# Designing an antibody Fv against a Chroococcales ATPase domain

The target is a histidine kinase/HSP90-like ATPase domain-containing protein from Chroococcales, possibly just one domain of it. Its binding site is largely helical.

Target sequence: MPSEVLNSPSFPLQFHLQVRTELAALIPVLQWFESHGCPFLPESVLWQCKVALAEGFTNTVRYAHKNLPPTTPIDLELTFSSHSLEIKIWDQGQPFDLQAKLNSPQQDPVAPLEMESDRGLLLMRSLTDTLQYIRTGEGRNCLILQKSF

Starting Fv: VH: EVQLQESGPSLVKPSQTLSLTCSVTGDSIALYAWSWIRKFPGNKLEYMGYIFVSDLKNYHPSLKSRISITRDTSKNQYYLQLNSVTTEDTATYYCARYPSQYWGQGTSVTVSS VL: DIVLTQSPATLSVTPGDSVSLSCRASQSVSNHFHWYQQKSHESPRLLIKYIPYPISGIPSRFSGSGSGTDFTLSINSVETEDFGMYFCQQGSLSSFTFGGGTKLEIK

The two are predicted to dock like this:
């Protein structure tokens, strides 16, 4: 018997996309993610990860790359395994203390941009199983989101 | 169960602004993309646009100069505003979760003097 | 913008016939391509999302196929409840557009 049209993939599957530092690039980023995720992810997980990816990408453009040229690349990586997804968003900005921001007490009446950044981080944490931000030895930072399913 | 319901005027005069509200229950509008779609007399559908997280919006190019889609997550509502309407904006207007089976029932809007 | 051209505009058939509805894109689109059905006095109903995947609960006589610029919705053995309008829709990149529709009507 020939194989079924829907073959089980050989995990892990890894995908990479590079875009410019501009908010308009969020549309193709989300479509790229959806195209790769649709065959493997339950619909609720797909949409939760789309929201988390959108918030992480927006934080990179608006905050991490705030003072960098729009031509600065943003690298995105997806790693699918049979029961989990990992999303990496690389930036070239100054690092910040993610855990301090996530663990801050009640939000202050500060500038609206800071409040939106904090809400985005909290949303990413609530929608994923792990959220990490690490500085590499090559002068880049990596936001790492992981969701099991 | 997810439910969407459109509300707003059924009659609007030319040159005025059409304003519609979509009320959503059973789902959080913070988590999905939320659309406005319209059906003209003669059964033609037009995807007007959507709103997503981080103020990401996408509008039909022919409507860009006069359309606005906004949301209020605390009320779990999102809105359509269409400026400078003409009789050619007479249509049934739907709110919908993209892409989904979750559509409102539609609200008929007539633009006439 | 990507233009979707549906053909034929009207398709007259007898129940039991098998038919194919065509949708052609003005440029290559990804699998962000969907088919909708709209019957009189009803909201549109999604049949196929992210071609070729059918929505849970649609009759098995509906199937979607195609890629690039050419897409097809097939209906094996049309039933009386299948008459109505059919629309293709794409959501690639920065725009979302509907095709002009195909009316499926009784011969």
């Amino acid at each position: 018997m020939p194989s079924e049209v829907l073959n089980s993939p050989s995990f892990p599957l890894q995908f990479h996309l590079q875009v410019r530092t501009e908010l308009a690039a969020l549309i193709p980023v989300l479509q790229w993610f959806e195209s790769h995720g649709c065959p493997f992810l339950p619909e609720s997980v797909l949409w939760q990860c789309k929201v988390a990816l959108a918030e992480g990408f927006t934080n990179t453009v608006r905050y991490a790359h705030k003072n960098l040229p729009p031509t600065t690349p943003i690298d995105l990586e997806l790693t699918f395994s049979s029961h989990s997804l990992e999303i990496k968003i690389w930036d070239q900005g100054q690092p910040f203390d993610l855990q301090a921001k996530l663990n801050s007490p009640q939000q202050d009446p500060v500038a609206p941009l800071e409040m939106e950044s904090d809400r985005g981080l909290l949303l990413m944490r609530s929608l994923t199983d792990t959220l990490q931000y690490i500085r590499t030895g090559e002068g880049r930072n990596c936001l790492i989101l992981q969701k099991s399913f | 169960e997810v439910q969407l319901q459109e509300s707003g005027p059924s009659l609007v005069k030319p040159s005025q602004t059409l304003s519609l509200t979509c009320s959503v229950t059973g789902d959080s509008i913070a988590l999905y993309a939320w659309s406005w779609i319209r059906k003209f007399p003669g059964n033609k559908l037009e995807y007007m646009g959507y709103i997503f997280v981080s103020d990401l919006k996408n509008y039909h190019p022919s409507l860009k100069s006069r359309i606005s889609i906004t949301r209020d997550t605390s009320k779990n509502q999102y809105y359509l505003q269409l400026n400078s309407v003409t009789t050619e904006d007479t249509a049934t207007y739907y709110c919908a979760r993209y892409p989904s089976q979750y559509w409102g029932q539609g609200t008929s809007v007539t633009v006439s003097s | 913008d990507i233009v979707l051209t549906q053909s034929p505009a009207t398709l007259s058939v007898t129940p039991g016939d098998s038919v194919s509805l065509s949708c052609r894109a003005s440029q290559s689109v990804s699998n962000h391509f969907h088919w909708y059905q709209q019957k009189s006095h009803e909201s549109p109903r999604l049949l196929i999302k992210y071609i070729p995947y059918p929505i849970s609960g649609i009759p098995s006589r509906f199937s979607g196929s195609g890629s690039g610029t050419d897409f097809t919705l097939s209906i094996n053995s049309v039933e009386t409840e299948d008459f109505g309008m059919y629309f293709c829709q794409q959501g690639s990149l920065s725009s979302f557009t509907f095709g002009g529709g195909t009316k499926l009507e009784i011969k």

Every structure and binding outcome here comes from computation rather than experiment. Antibody residues carry HC (heavy chain) or LC (light chain), and unlabelled residues are the target's. Numbering is sequential along each chain. Each round mutates the template, the best design so far.

## The loops around Trp47 and Glu34

Problem 1. Suppose HC L31V/A33I/F52L/Y98G were present. Would the Fv be a poorer binder?

Solution. Yes, it is predicted to be far poorer, with no reliable pose. In the template, HC Phe52 rests against Leu30, Trp47, Lys50 and Val51. HC Leu31 meets Leu127, HC Ala33 meets Trp47, and HC Tyr98 grazes that same ring. Reshaping this hydrophobic cluster plausibly spoils the fit.

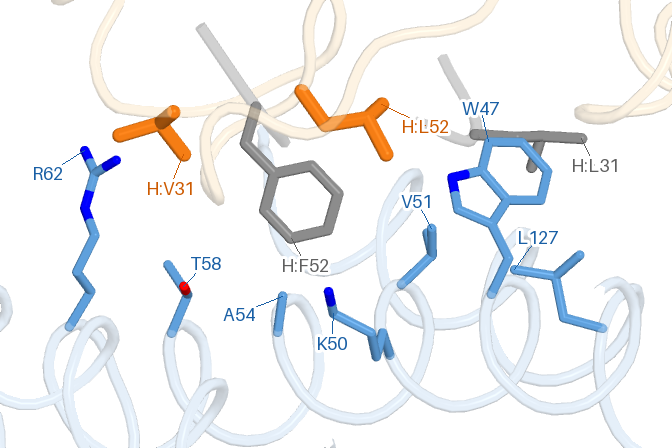
HC F52L/L31V near Trp47, Val51 and Leu127, with old side chains gray, new ones orange and target residues blue. Throughout, dashed lines are the polar contacts of just the one model drawn; some don't hold up in repeat predictions, and the text doesn't count them.

Problem 2. Does HC Y32P with LC Y50R/Y53D improve binding?

Solution. No, predicted binding is much worse and the pose uncertain. Three rings disappear: HC Tyr32 lay against Trp47, LC Tyr50 hydrogen-bonded to Glu34 and packed against it and Cys38, and LC Tyr53 brushed Leu6 and Pro39. Proline and charged groups may be poor substitutes for those flat surfaces.

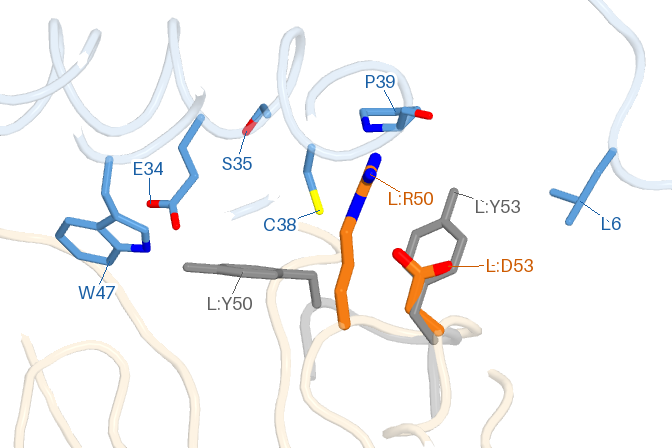
LC Y50R/Y53D overlaid on the template's pose, near Glu34, Cys38 and Pro39.

Problem 3. Could LC Y50R/G91P/S92E weaken the interaction?

Solution. Yes, it likely weakens it greatly; no convincing complex is predicted. LC Tyr50 is lost again. LC Gly91 made a backbone hydrogen bond to Gln31, which LC Ser92 barely reached. Proline restricts the backbone and might distort this loop.

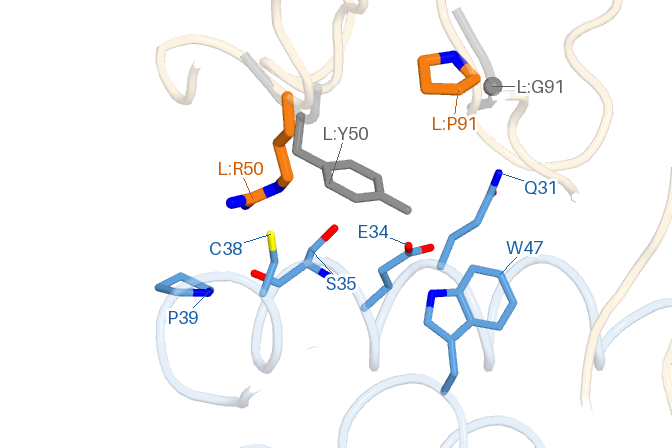
LC Y50R/G91P overlaid on the template's pose, near Gln31, Glu34 and Cys38.

## HC CDR2 beside Glu55

Problem 4. Suppose HC S54Y and LC S94A were present. Would the Fv bind more poorly?

Solution. No, it is predicted to be about as good, and the template stays. HC Tyr54 hydrogen-bonds to Glu55, as serine did, and adds packing against Ala54, Glu55 and Thr58. LC Ala94 gives up a faint touch on Ile27, while LC Leu93 gains Ile27 and LC Asn31 bonds to the Ser35 backbone. Why these gains bring no benefit is unclear.

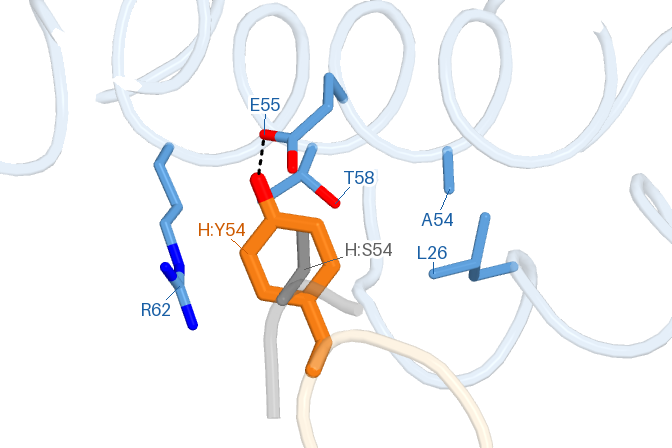
HC S54Y beside Ala54, Glu55 and Thr58.

Problem 5. Does HC S54L with LC S92G improve binding?

Solution. Yes, predicted binding improves, and this becomes the template. HC Leu54 trades the Glu55 hydrogen bond for packing against Ala54, Glu55 and Thr58, and HC Tyr98 settles onto Trp47. LC Gly92, like serine, only grazes Gln31. Leucine may suit the methyl groups of Ala54 and Thr58, although glycine's flexibility could also contribute.

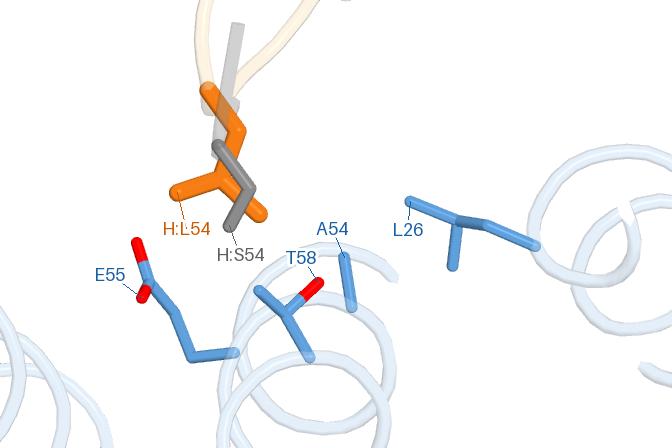
HC S54L beside Leu26, Ala54, Glu55 and Thr58.

## Trp47 and the helix carrying Ser35

Problem 6. Could HC Y98I with LC S30E weaken the interaction?

Solution. Yes, weakening is predicted. HC Ile98 loses tyrosine's packing on Trp47, and LC Glu30 loses serine's light touch on Ser35. LC His32 also gives up its Glu34 hydrogen bond and Ser35 packing. The new negative charge may be unwelcome near Glu34.

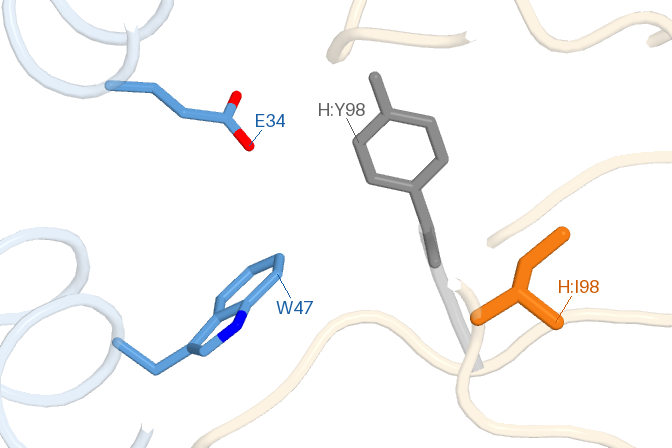
HC Y98I near Glu34 and Trp47.

Problem 7. Suppose HC L31Y/Y32V and LC H32Y/K49N were present. Would the Fv be a poorer binder?

Solution. Yes, far poorer in the prediction, without a dependable pose. HC Leu31 was only lightly engaged, but HC Tyr32 covered Trp47, LC His32 hydrogen-bonded to Glu34 and Ser35, and LC Lys49, in the framework, formed a salt bridge with Glu43. Neutral asparagine cannot replace that charge pair, one of several possible causes.

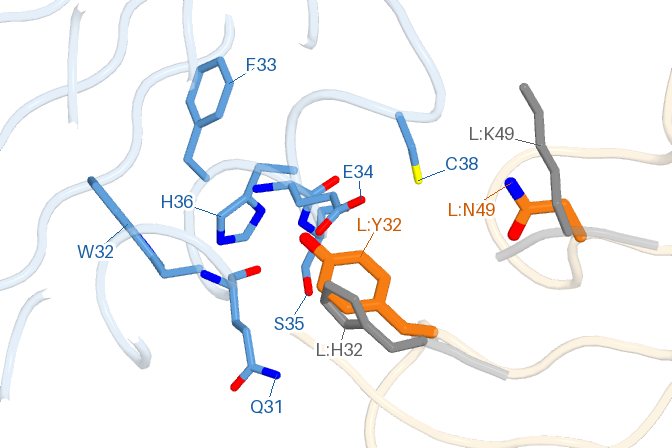
LC H32Y/K49N overlaid on the template's pose, near Gln31, Glu34 and Ser35.

Problem 8. Does HC A33L/V53I/Y98P improve binding?

Solution. No, it makes predicted binding worse. HC Leu33 retains Trp47, HC Ile53 extends from Val51 to Ala54, and HC Leu31 gains packing on Val51. However, HC Pro98 leaves Trp47 and LC His32 loses its Glu34 bond. The added bulk apparently fails to compensate.

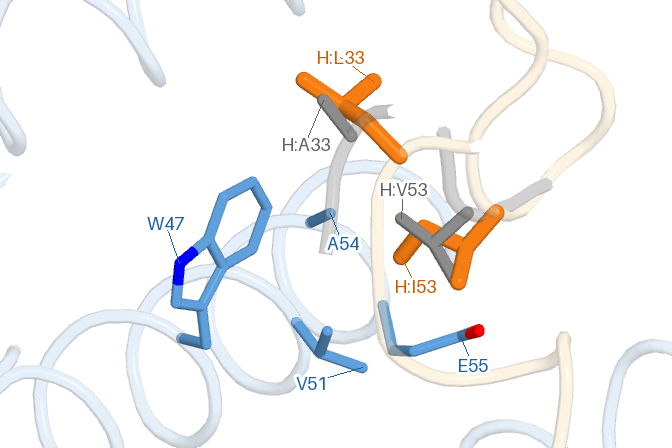
HC V53I/A33L near Trp47, Val51 and Ala54.

Problem 9. Could HC F52P with LC L93P weaken the interaction?

Solution. Yes, severe weakening is expected, and no clear pose emerges. HC Phe52 spanned Leu30, Trp47, Lys50 and Val51, while LC Leu93 lay against Pro28 and Gln31. Prolines have less reach and may bend both loops.

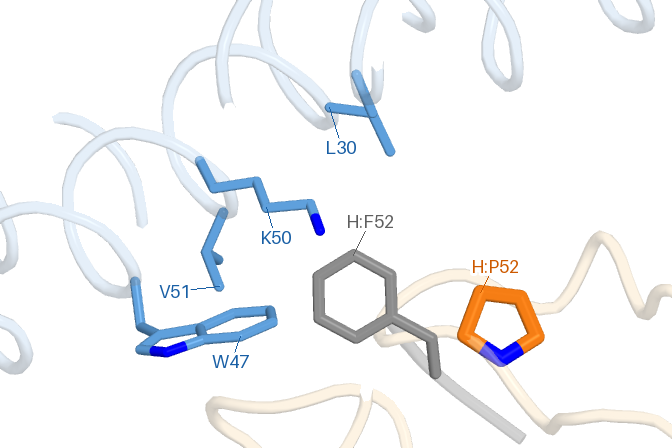
HC F52P near Leu30, Trp47, Lys50 and Val51.

## The surface from Leu26 to Pro39

Problem 10. Suppose HC L56F and LC G91I were present. Would the Fv bind more poorly?

Solution. Yes, poorer binding is predicted. HC Phe56 adds Leu26 to leucine's Ile27 contact, and LC Ile91 keeps the backbone bond to Gln31, but the pose shifts. HC Asn58 gains Ile27 and HC Tyr98 gains Glu34, while HC Leu54 loses Ala54 and LC His32 loses Glu34. The larger side chains may push the Fv out of register.

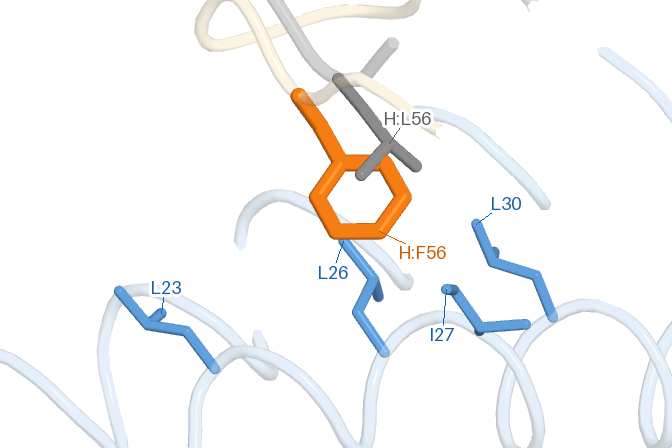
HC L56F near Leu26, Ile27 and Leu30.

Problem 11. Does LC Y50F/Y53F improve binding?

Solution. No, it is predicted to be roughly neutral, and the template stays. LC Phe50 loses the Glu34 hydrogen bond but still lies against Glu34 and Cys38. LC Phe53 keeps Pro39. Both hydroxyls therefore seem dispensable.

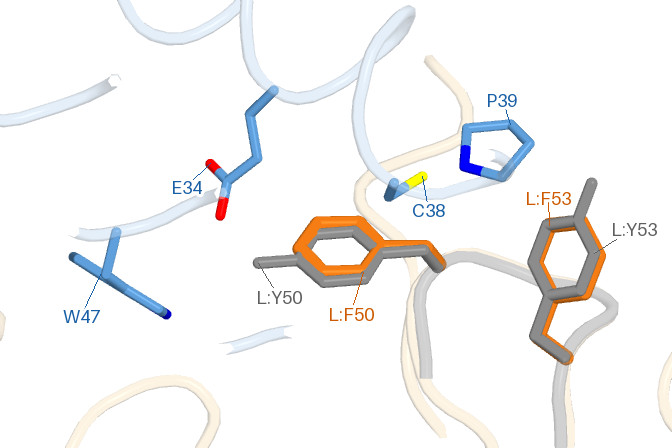
LC Y50F/Y53F near Glu34, Cys38 and Pro39.

Problem 12. Could HC F52Q with LC K49H/L93R weaken the interaction?

Solution. Yes, it likely weakens it sharply, leaving no trustworthy model of the complex. Polar glutamine replaces the ring beside Trp47, mostly neutral histidine replaces the lysine paired with Glu43, and arginine replaces the leucine on Pro28 and Gln31. Any of these could be responsible.

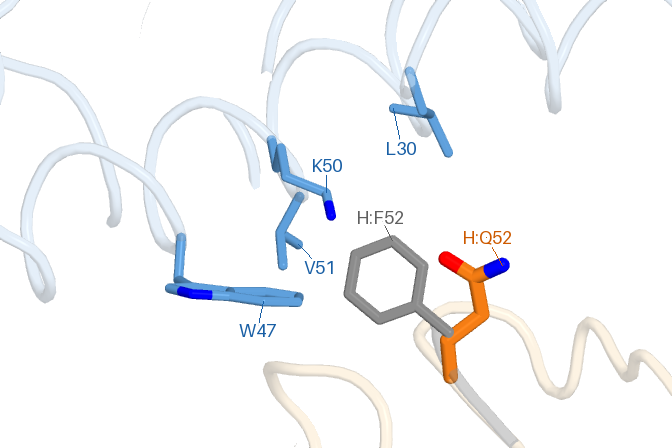
HC F52Q overlaid on the template's pose, near Leu30, Trp47, Lys50 and Val51.

Problem 13. Suppose HC L54I and LC Y50Q/G91H were present. Would the Fv be a poorer binder?

Solution. Yes, a poorer one is predicted. HC Ile54, branched closer to the backbone, keeps Thr58 but exchanges Ala54 and Glu55 for Leu26. LC Gln50 only skims Glu34, Ser35 and Cys38, LC His91 loses the backbone bond to Gln31, and LC His32 loses its Glu34 bond. Together with round 11, this suggests the ring at LC 50 matters more than its hydrogen bond.

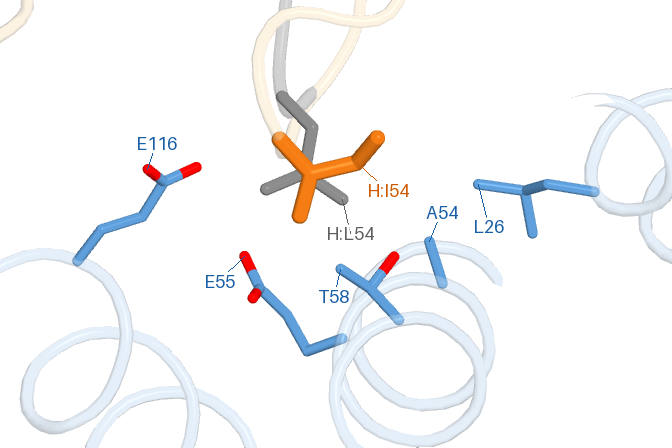
HC L54I near Leu26, Ala54, Glu55 and Thr58.

## The CDR3 loops and their neighbours

Problem 14. Does HC A33G/Y98I with LC H32L/Y53Q improve binding?

Solution. Yes, predicted binding improves, giving a new template. HC Gly33 draws back from Trp47, while HC Ile98 packs against it, unlike in round 6, perhaps because glycine makes room. LC Leu32 rests on Glu34 and Ser35 without histidine's hydrogen bonds, so their loss need not be harmful. LC Gln53 swaps Pro39 packing for a bond to the Cys38 backbone. LC Tyr50 also gains Leu46, and the LC Ser94 backbone bonds to Gln31. No single mutation can take the credit.

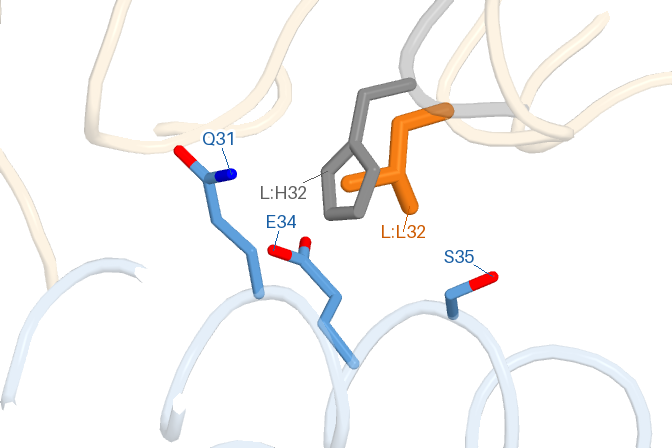
LC H32L beside Gln31, Glu34 and Ser35.

Problem 15. Could HC P99A with LC I55V/S94R weaken the interaction?

Solution. Unlikely; it is predicted to strengthen it, and these mutations are kept. HC Ala99 gives up proline's Trp47 packing and just brushes Glu43. LC 55 makes no steady contact before or after. LC Arg94 keeps the backbone bond to Gln31 but loses serine's side-chain bond, while LC Leu93 gains Ile27. These contacts do not clearly explain the improvement.

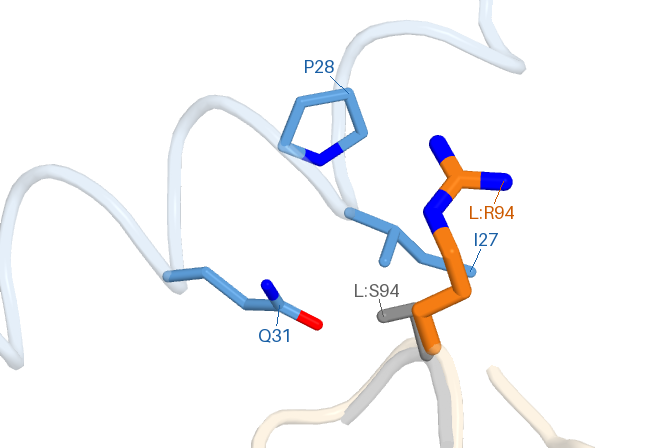
LC S94R near Ile27, Pro28 and Gln31.

## What the target wants

The best design carries the mutations of rounds 5, 14 and 15. It has a confidently modelled interface and is predicted to bind far better than the starting Fv.

Final Fv: VH: EVQLQESGPSLVKPSQTLSLTCSVTGDSIALYGWSWIRKFPGNKLEYMGYIFVLDLKNYHPSLKSRISITRDTSKNQYYLQLNSVTTEDTATYYCARIASQYWGQGTSVTVSS VL: DIVLTQSPATLSVTPGDSVSLSCRASQSVSNLFHWYQQKSHESPRLLIKYIPQPVSGIPSRFSGSGSGTDFTLSINSVETEDFGMYFCQQGGLRSFTFGGGTKLEIK

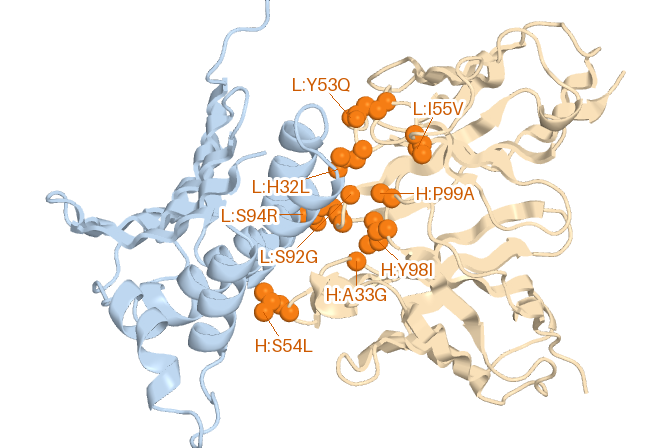
The final complex, with the target pale blue, the Fv pale orange and side chains that differ from the start as orange spheres.

The predictions favor hydrophobic cover around Trp47, supplied by HC Tyr32, Phe52 and Ile98, with the last helping only in the right surroundings. Nearby, they favor HC Leu54 against Ala54, Glu55 and Thr58, and retain HC Val53 on Val51 and HC Leu56 on Leu26 and Ile27.

On the light chain, they favor an aromatic ring at LC 50 over Glu34 and Cys38, alongside LC Leu32 and a hydrogen-bonding LC Gln53. The LC Leu93 and Arg94 backbones hold Gln31, and positively charged LC Lys49 and HC Arg97 pair with Glu43.

The predictions disfavor replacing HC Phe52, HC Tyr32, LC Lys49 or LC Leu93, enlarging LC Gly91, placing arginine or glutamine at LC 50, and introducing prolines into the contact loops. Because every round combines mutations, these warnings remain inferences about individual positions.